# Reshaping a minibinder for an Acidianus SWIM-type protein

The target, a SWIM-type domain-containing protein from Acidianus (possibly just one domain of it): MSKVISIKDTNDGTLIYGLVPAKCIVGYYKVSIKVKRSKLVDSNCSCGSSLCPHAVKLYLFYMAHFKNMKKTEKK

The starting binder, 94 residues long: SSDDEDMTDEEGLDMLLIAAQYFLYKKGLIKLKKPDKYSDKEKIKIAKKALKILKKSMPKEAAAALKKLNAGNIKKAAKLMIKAVLAWDEASSS

Co-folded model of the target and the binder:
């Protein structure tokens, strides 16, 4: 199951760091993506590729589950 | 509360394209490309192609997304398509 580790809003987009399950082994790829106005504008993955299915999967997961959930951490 | 997406049709087209590319890539039919390599018409065409193929596995979900896309409701089509592709991916891995 994919996991979102952190979401960081910046002046140049939203940075999302996450873990995407490896298909053939136990473990996760470490994935970072940048989203600007719902566009996937940058990505990086521990698989060694910048545009890979793991980055695209994290984007879809984020857009489906976390963009619709407001991230309010209030104290 | 409401669907508070200030999403434009342009943003919805990118979401549709990315979901379509993921599905088609996982089916072995295409390679991934950056969304800015496609015109709006190409994005719609690729999204419809993906949904027609997805309909064989996820008939209700794909039909709902196609209905919205054919009606020109890009934003709702994009949300439905992402949901359908993620559901398909979970079912395929089990």
């Amino acid at each position: 199951m994919s996991k979102v580790i952190s979401i960081k809003d910046t002046n140049d987009g939203t940075l999302i760091y996450g873990l995407v399950p490896a298909k053939c082994i136990v473990g996760y790829y470490k994935v970072s993506i940048k989203v600007k106005r719902s566009k996937l504008v940058d990505s990086n993955c521990s698989c060694g590729s910048s545009l890979c299915p793991h980055a695209v999967k994290l984007y879809l997961f984020y857009m489906a589950h976390f963009k619709n959930m407001k991230k309010t951490e209030k104290k | 509360s409401s669907d508070d997406e200030d999403m434009t049709d342009e943003e919805g087209l990118d979401m549709l394209l990315i979901a379509a590319q993921y599905f088609l890539y996982k089916k072995g039919l295409i390679k991934l490309k950056k969304p800015d390599k496609y015109s709006d018409k190409e994005k719609i065409k690729i999204a419809k192609k993906a949904l027609k193929i997805l309909k064989k596995s996820m008939p209700k979900e794909a039909a709902a997304a196609l209905k919205k896309l054919n009606a020109g409701n890009i934003k709702k089509a994009a949300k439905l398509m992402i949901k359908a592709v993620l559901a398909w991916d979970e079912a395929s891995s089990s």

The target site has a largely hydrophobic helical face (Pro53, Val56, Tyr59, Leu60, Met63, Ala64), with Leu51 and Cys52 in an adjoining loop. Lys57 and the Arg37–Ser38–Lys39 stretch supply polar groups. The binder meets it with helix 1, the following loop and helix 4.

All structures and outcomes here are model predictions, untested by experiment. Each mutant is compared with the parent sequence, the best design up to that point.

## Glu11Leu/Ala19Gly/Leu32Pro

How does Glu11Leu/Ala19Gly/Leu32Pro compare with the parent sequence in affinity? It is predicted to fall short. Loop residue Leu32 rests on the target's Leu51, Cys52 and Pro53, whereas proline finds no lasting contact. In helix 1, Leu11 keeps the target's Ser38 but loses Arg37, and glycine at 19 may loosen the helix. The binder shifts position, and any of the three could contribute.

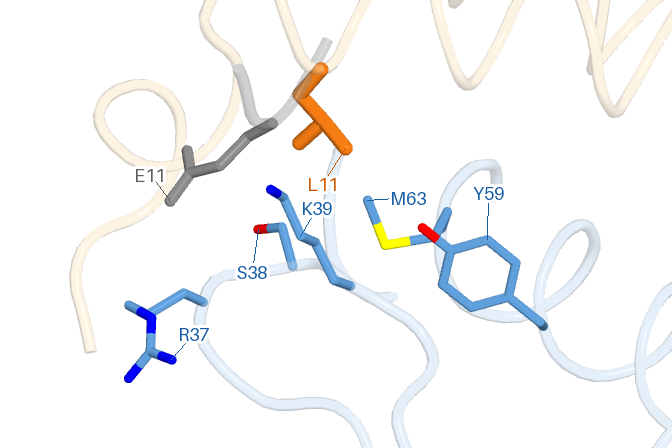
Glu11Leu near the target's Arg37, Ser38 and Lys39, with the old side chain gray, the new one orange and target residues blue. The close-ups each come from a single predicted structure, whose polar contacts are dashed; some don't hold up in repeat predictions, and the text doesn't count them.

## Tyr25Asn/Lys34Thr/Leu51Ile

Suppose Tyr25Asn/Lys34Thr/Leu51Ile were introduced. What would happen to binding? The prediction is little change. Tyr25 in helix 1 lies against the target's Pro53, which asparagine only grazes, so this ring appears dispensable. Binder position 34 stays marginal, and the binder's own position 51 stays off the interface.

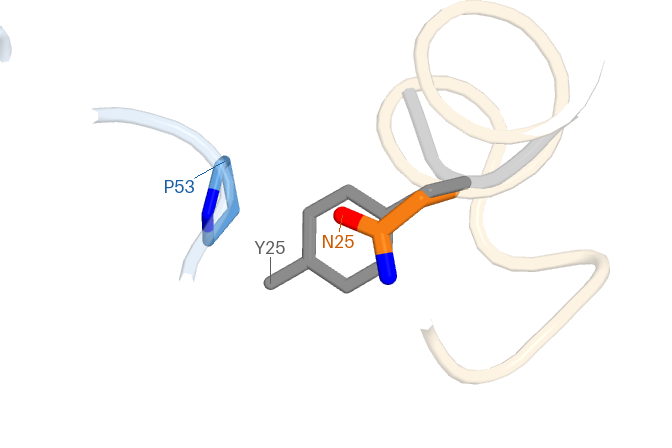
Tyr25Asn beside the target's Pro53.

## Asp4Asn/Glu10Ile/Lys33Asn

Is binding gained or reduced with Asp4Asn/Glu10Ile/Lys33Asn? Reduced, by prediction. Isoleucine cannot keep the salt bridge from Glu10, in helix 1, to the target's Lys39. That is a plausible cause, though not an isolated one: binder position 4 remains out of contact, and 33 still just brushes the target's Leu51.

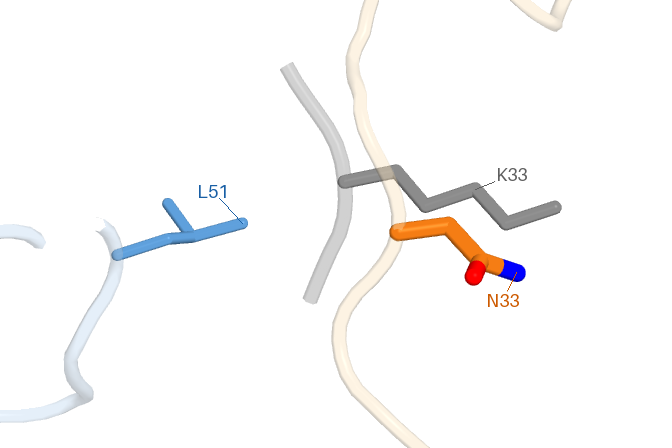
Lys33Asn near the target's Leu51.

## Lys33Arg

Is Lys33Arg bad news for binding? It is predicted to be neither good nor bad. Both long, positive side chains merely skim the target's Leu51 from the loop.

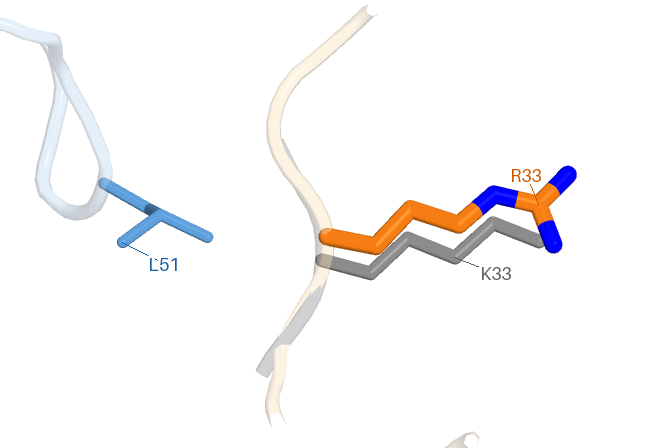
Lys33Arg near the target's Leu51.

## Glu5Gln

Does Glu5Gln make a weaker binder? No, computed binding is about the same. Neither residue holds a contact from the N-terminal loop, so this negative charge seems to matter little.

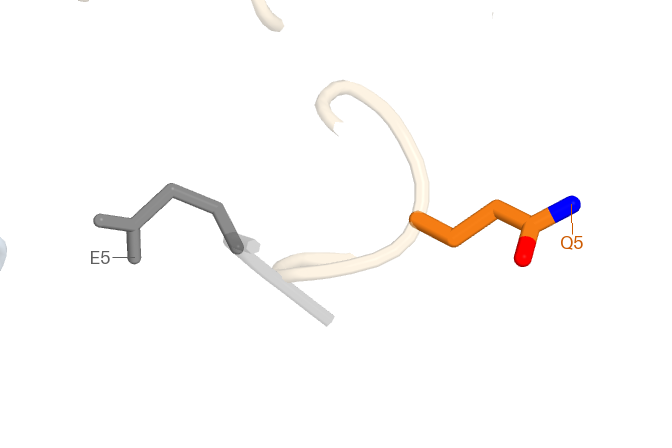
Glu5Gln, with the old binder laid onto the new pose and no target residue close enough to draw.

## Glu5Arg/Asp14Asn/Lys37Ala

How does Glu5Arg/Asp14Asn/Lys37Ala measure up to the parent sequence? It outperforms it in predicted affinity and becomes the new parent sequence. In helix 1, Asp14 forms a salt bridge with the target's Lys39. Asn14 instead hydrogen-bonds to the backbone of the target's Arg37 and nestles against Ser38 and Lys39. Its amide can donate a hydrogen bond, which a carboxylate cannot.

The binder's Ile18 also gains contact with the target's Leu40, Val56 and Leu60. Arg5 comes near the target's like-charged Lys67, and binder position 37 stays out of contact. Asn14 is an appealing explanation, but the gain belongs to all three together.

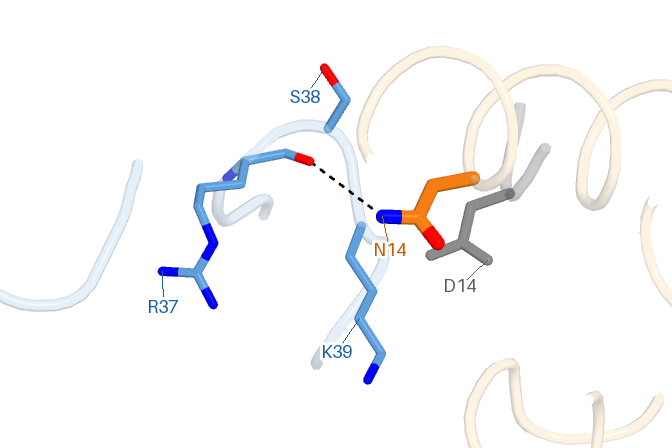
Asp14Asn with the target's Arg37, Ser38 and Lys39.

## Ile18Thr

What would happen to binding if Ile18Thr were introduced? It is expected to improve, and this mutant becomes the parent sequence. From helix 1, isoleucine touches the target's Leu40, Val56, Tyr59 and Leu60, while threonine keeps only Tyr59. Meanwhile the binder's Ile82 gains the target's Met63. Perhaps the smaller side chain lets the rest of the binder settle better.

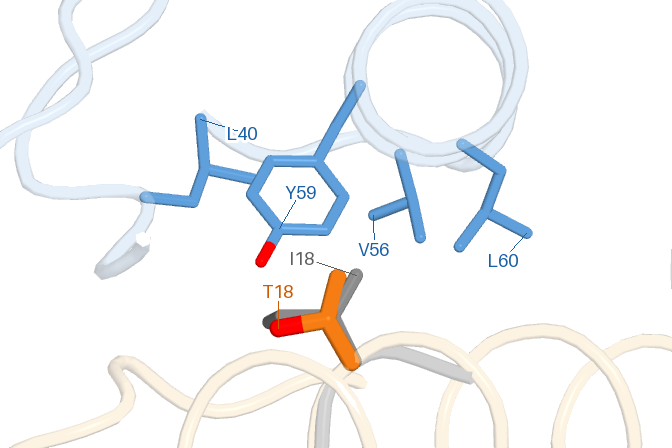
Ile18Thr among the target's Leu40, Val56, Tyr59 and Leu60.

## Tyr25Glu/Leu32Met/Leu86Ile

Does Tyr25Glu/Leu32Met/Leu86Ile gain or lose binding? It loses heavily in the prediction. Leu32 by now covers the target's Leu51, Cys52, Pro53 and Val56, but methionine retains only Val56, and Glu25 hardly reaches Pro53. In helix 4, Ile86 keeps the target's Leu60 but trades Lys57 for Phe61. The binder's Asn14 also loses its backbone hydrogen bond. Hydrophobic character alone may not substitute for leucine's shape.

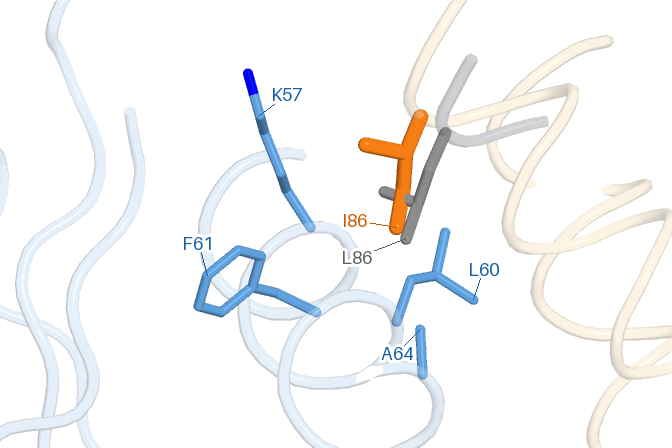
Leu86Ile with the target's Lys57, Leu60, Phe61 and Ala64.

## Glu11Asp/Gly12Ala/Asn14Asp

Is Glu11Asp/Gly12Ala/Asn14Asp bad news for the binder? Yes, predicted binding is far weaker. Both aspartates form salt bridges with the target's Lys39, while Ala12 makes no contact. However, the hydrogen bond from position 14 disappears, the binder moves, and its Glu10 loses the bridge it has in the parent sequence to the target's Arg37. Extra charge pairs do not appear to compensate.

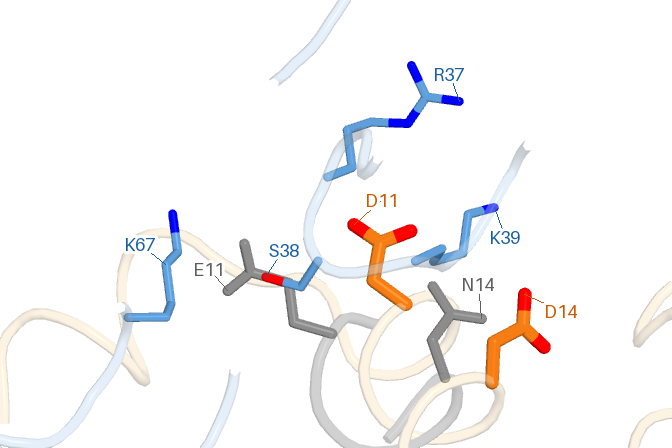
Glu11Asp and Asn14Asp near the target's Arg37, Ser38, Lys39 and Lys67.

## Leu32Ile/Ile82Phe/Asp89Trp

Does Leu32Ile/Ile82Phe/Asp89Trp weaken the binder? Yes, greatly, by prediction. The mutant cannot be placed reliably on the target, so its contacts are unknown. Besides altering Leu32, it puts bulky rings in helix 4, where Ile82 fits against the target's Leu60, Met63 and Ala64, and Asp89 pairs with Lys57. Crowding and the lost charge are possible causes.

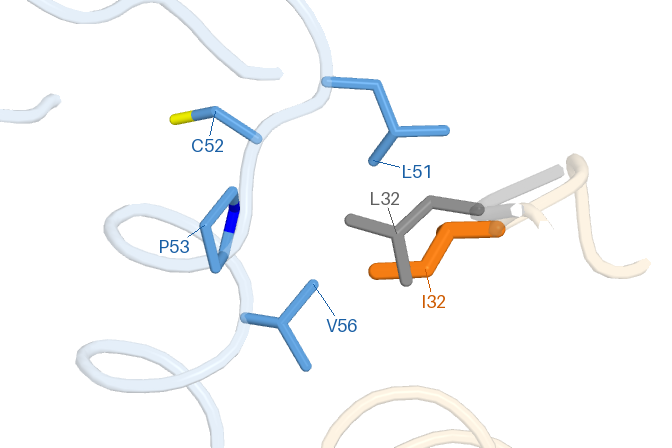
Leu32Ile laid onto the earlier design's pose, beside the target's Leu51, Cys52, Pro53 and Val56.

## Pro35Leu

How does Pro35Leu compare with the parent sequence? Its predicted affinity falls far short. The loop proline sits against the target's Lys39, which leucine scarcely reaches, and the binder's Asn14 loses the target's Ser38. Proline restricts the backbone, so it may hold this loop in a useful shape.

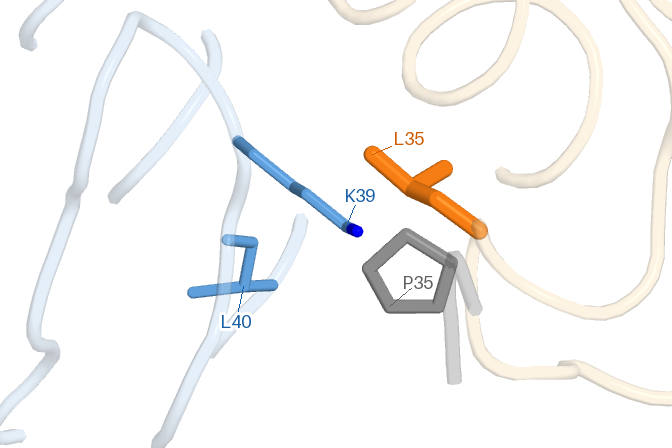
Pro35Leu near the target's Lys39 and Leu40.

## Asn14Asp/Leu32His/Lys34Arg

Suppose the binder carried Asn14Asp/Leu32His/Lys34Arg. What would binding do? It is expected to weaken sharply. Asp14 lacks the backbone hydrogen bond and only grazes the target's Lys39. The more polar His32 leaves the hydrophobic patch, and Arg34 makes no lasting contact. A new salt bridge from the binder's Glu90 to the target's Lys57 seems a poor exchange.

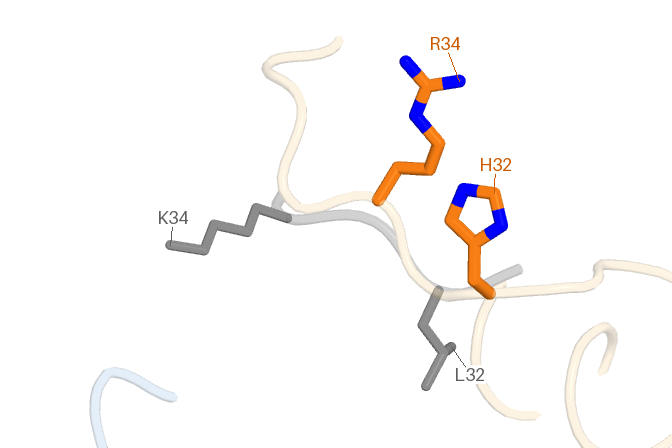
Leu32His and Lys34Arg, with the old binder laid onto the new pose and no target residue close enough to draw.

## Thr18Leu

Is binding gained or reduced with Thr18Leu? The model says reduced. Leucine adds the target's Leu40 and Val56 to the Tyr59 contact, but the binder's Glu10 and Asn14 lose their bonds to the target's Arg37. As with isoleucine, a larger side chain here touches more and fares worse, possibly because it disturbs the seating of helix 1.

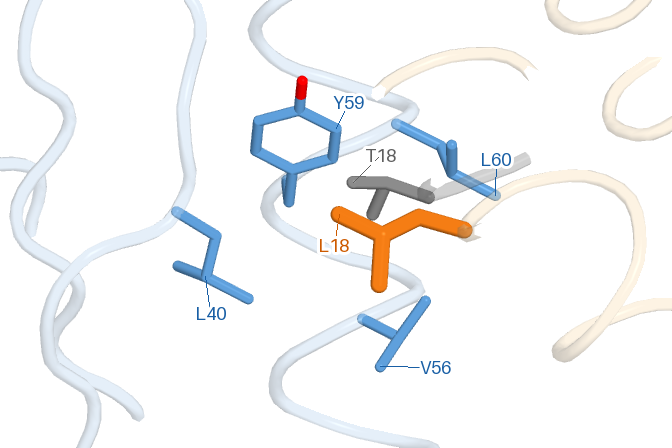
Thr18Leu among the target's Leu40, Val56, Tyr59 and Leu60.

## Thr18Ala/Tyr22Ile/Leu32Ala

Is Thr18Ala/Tyr22Ile/Leu32Ala bad news for binding? Yes, a large loss is predicted. Ala18 touches the target's Tyr59 and Leu60. Ile22, in helix 1, keeps the tyrosine's contacts with the target's Val56, Lys57 and Leu60 but misses Pro53, and Ala32 reaches only Leu51. Both bonds to the target's Arg37 also break. Uncovering Pro53 may contribute, and alanine at 18 cannot be judged separately.

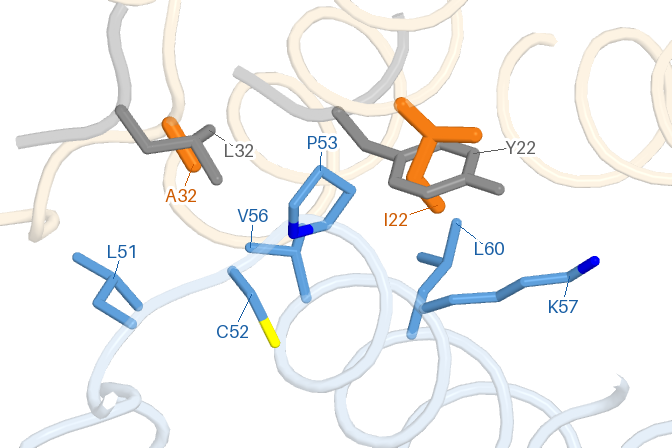
Tyr22Ile and Leu32Ala with the target's Leu51, Cys52, Pro53, Val56, Lys57 and Leu60.

## Glu11Ser/Thr18Ile/Leu86Tyr

Does Glu11Ser/Thr18Ile/Leu86Tyr make a weaker binder? Yes, a much weaker one in the model. Short Ser11 hardly reaches the target's Arg37 and Ser38, and Ile18 undoes an earlier gain. Tyr86 leaves the target's Lys57 and spreads across Leu60, Phe61, Ala64 and His65. Despite that wider reach, the binder's Glu10 and Asn14 lose their bonds to the target's Arg37.

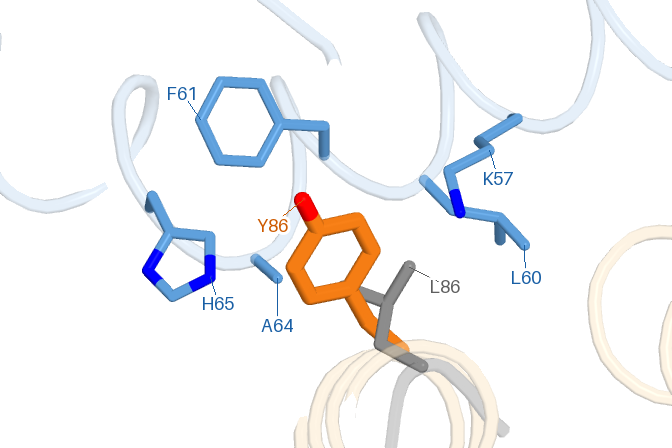
Leu86Tyr with the target's Lys57, Leu60, Phe61, Ala64 and His65.

## Lys33Ile

Where does Lys33Ile stand against the parent sequence? It falls below it in predicted affinity. Lysine only skims the target's Leu51, whereas isoleucine settles on Val56. The binder shifts, and its Glu10 and Asn14 let go of the target's Arg37. The new hydrophobic contact may draw the binder into a poorer position.

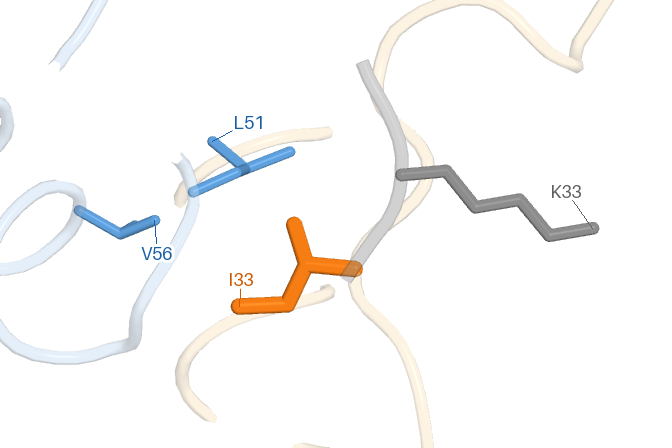
Lys33Ile with the target's Leu51 and Val56.

## Leu32Tyr/Pro35Arg/Leu86Glu

What would Leu32Tyr/Pro35Arg/Leu86Glu do to binding? It is predicted to weaken it greatly. Tyr32 keeps the target's Leu51 and Val56 but loses Cys52 and Pro53, and Arg35 leaves Lys39. Glu86 hydrogen-bonds to the target's His65, yet puts a charge against hydrophobic Leu60, Phe61 and Ala64. Losing Pro35 is already costly alone, so the other two cannot be weighed.

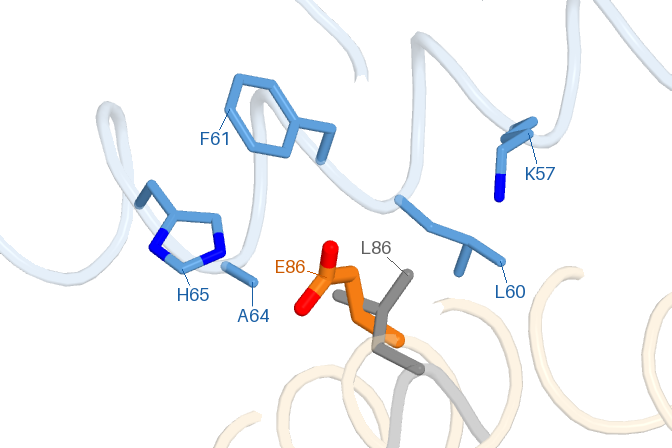
Leu86Glu with the target's Lys57, Leu60, Phe61, Ala64 and His65.

## Asp6Ser/Met7Phe/Tyr22Leu

Is binding gained or reduced with Asp6Ser/Met7Phe/Tyr22Leu? Neither, as the prediction hardly moves. Leu22 covers the same target residues as tyrosine, Pro53 included, suggesting that a ring is unnecessary. In the N-terminal loop, Ser6 makes no contact and Phe7 gains the target's Met63 and Lys67. The binder's Ile82 loses the target's Met63 and Ala64, so gains and losses may cancel.

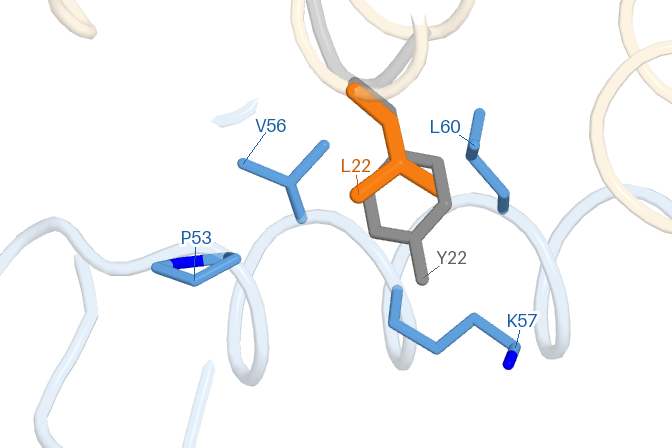
Tyr22Leu with the target's Pro53, Val56, Lys57 and Leu60.

## Lys79Gln

Is Lys79Gln bad news for binding? It is computed to make little difference. Lys79 in helix 4 lies near the target's like-charged Lys71, while neutral glutamine just brushes Asn68. Any repulsion at this edge seems minor.

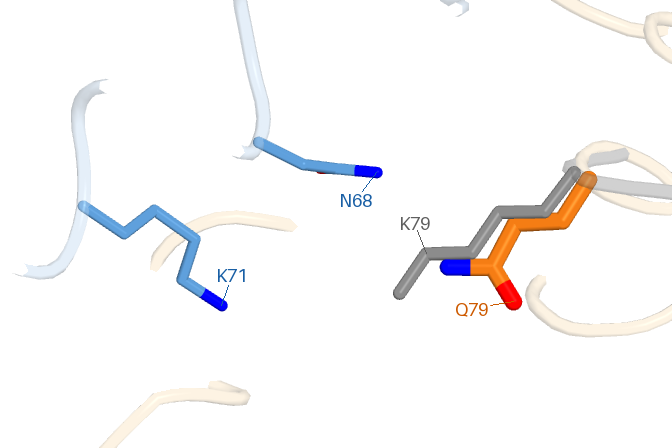
Lys79Gln near the target's Asn68 and Lys71.

## The best design

The best design carries Glu5Arg/Asp14Asn/Ile18Thr/Lys37Ala. It is predicted to bind far better than the start, with a confidently modelled interface.

Its sequence: SSDDRDMTDEEGLNMLLTAAQYFLYKKGLIKLKKPDAYSDKEKIKIAKKALKILKKSMPKEAAAALKKLNAGNIKKAAKLMIKAVLAWDEASSS

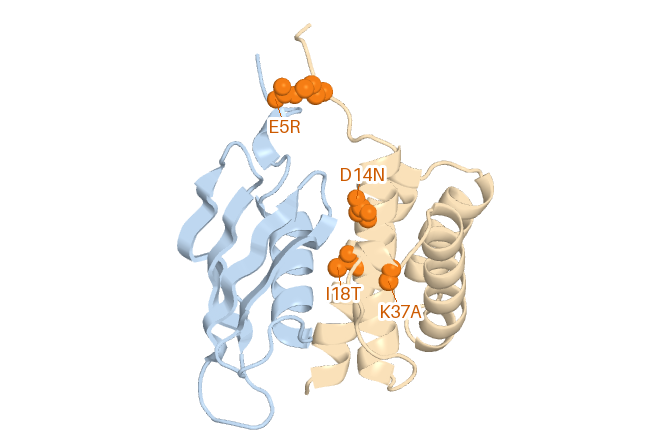
The final complex, with the target pale blue, the binder pale orange and side chains that differ from the start as orange spheres.

## What this target wants

Along the target's Arg37–Lys39 stretch, the predictions favor a precise polar fit. The binder's Asn14 bonds to the backbone, Glu10 pairs with Arg37, Glu11 lies alongside, and Pro35 rests on Lys39. Single replacements support keeping that proline, and choosing small threonine over isoleucine or leucine at position 18, against the target's Tyr59.

On the hydrophobic face, they favor binder Leu32 over the target's Leu51–Pro53, tyrosine or leucine at 22, and Ile82 and Leu86 around the target's Leu60, with Asp89 paired to Lys57. Every mutant altering 32, 82, 86 or 89 fares worse, though always with other replacements present. Binder positions 25 and 79 appear more forgiving, and 33 accepts lysine or arginine.

The predictions argue against returning to aspartate at 14, placing isoleucine at 33, or adding bulk merely to touch more of the target. Here, new contacts often come with the loss of the bonds to the target's Arg37.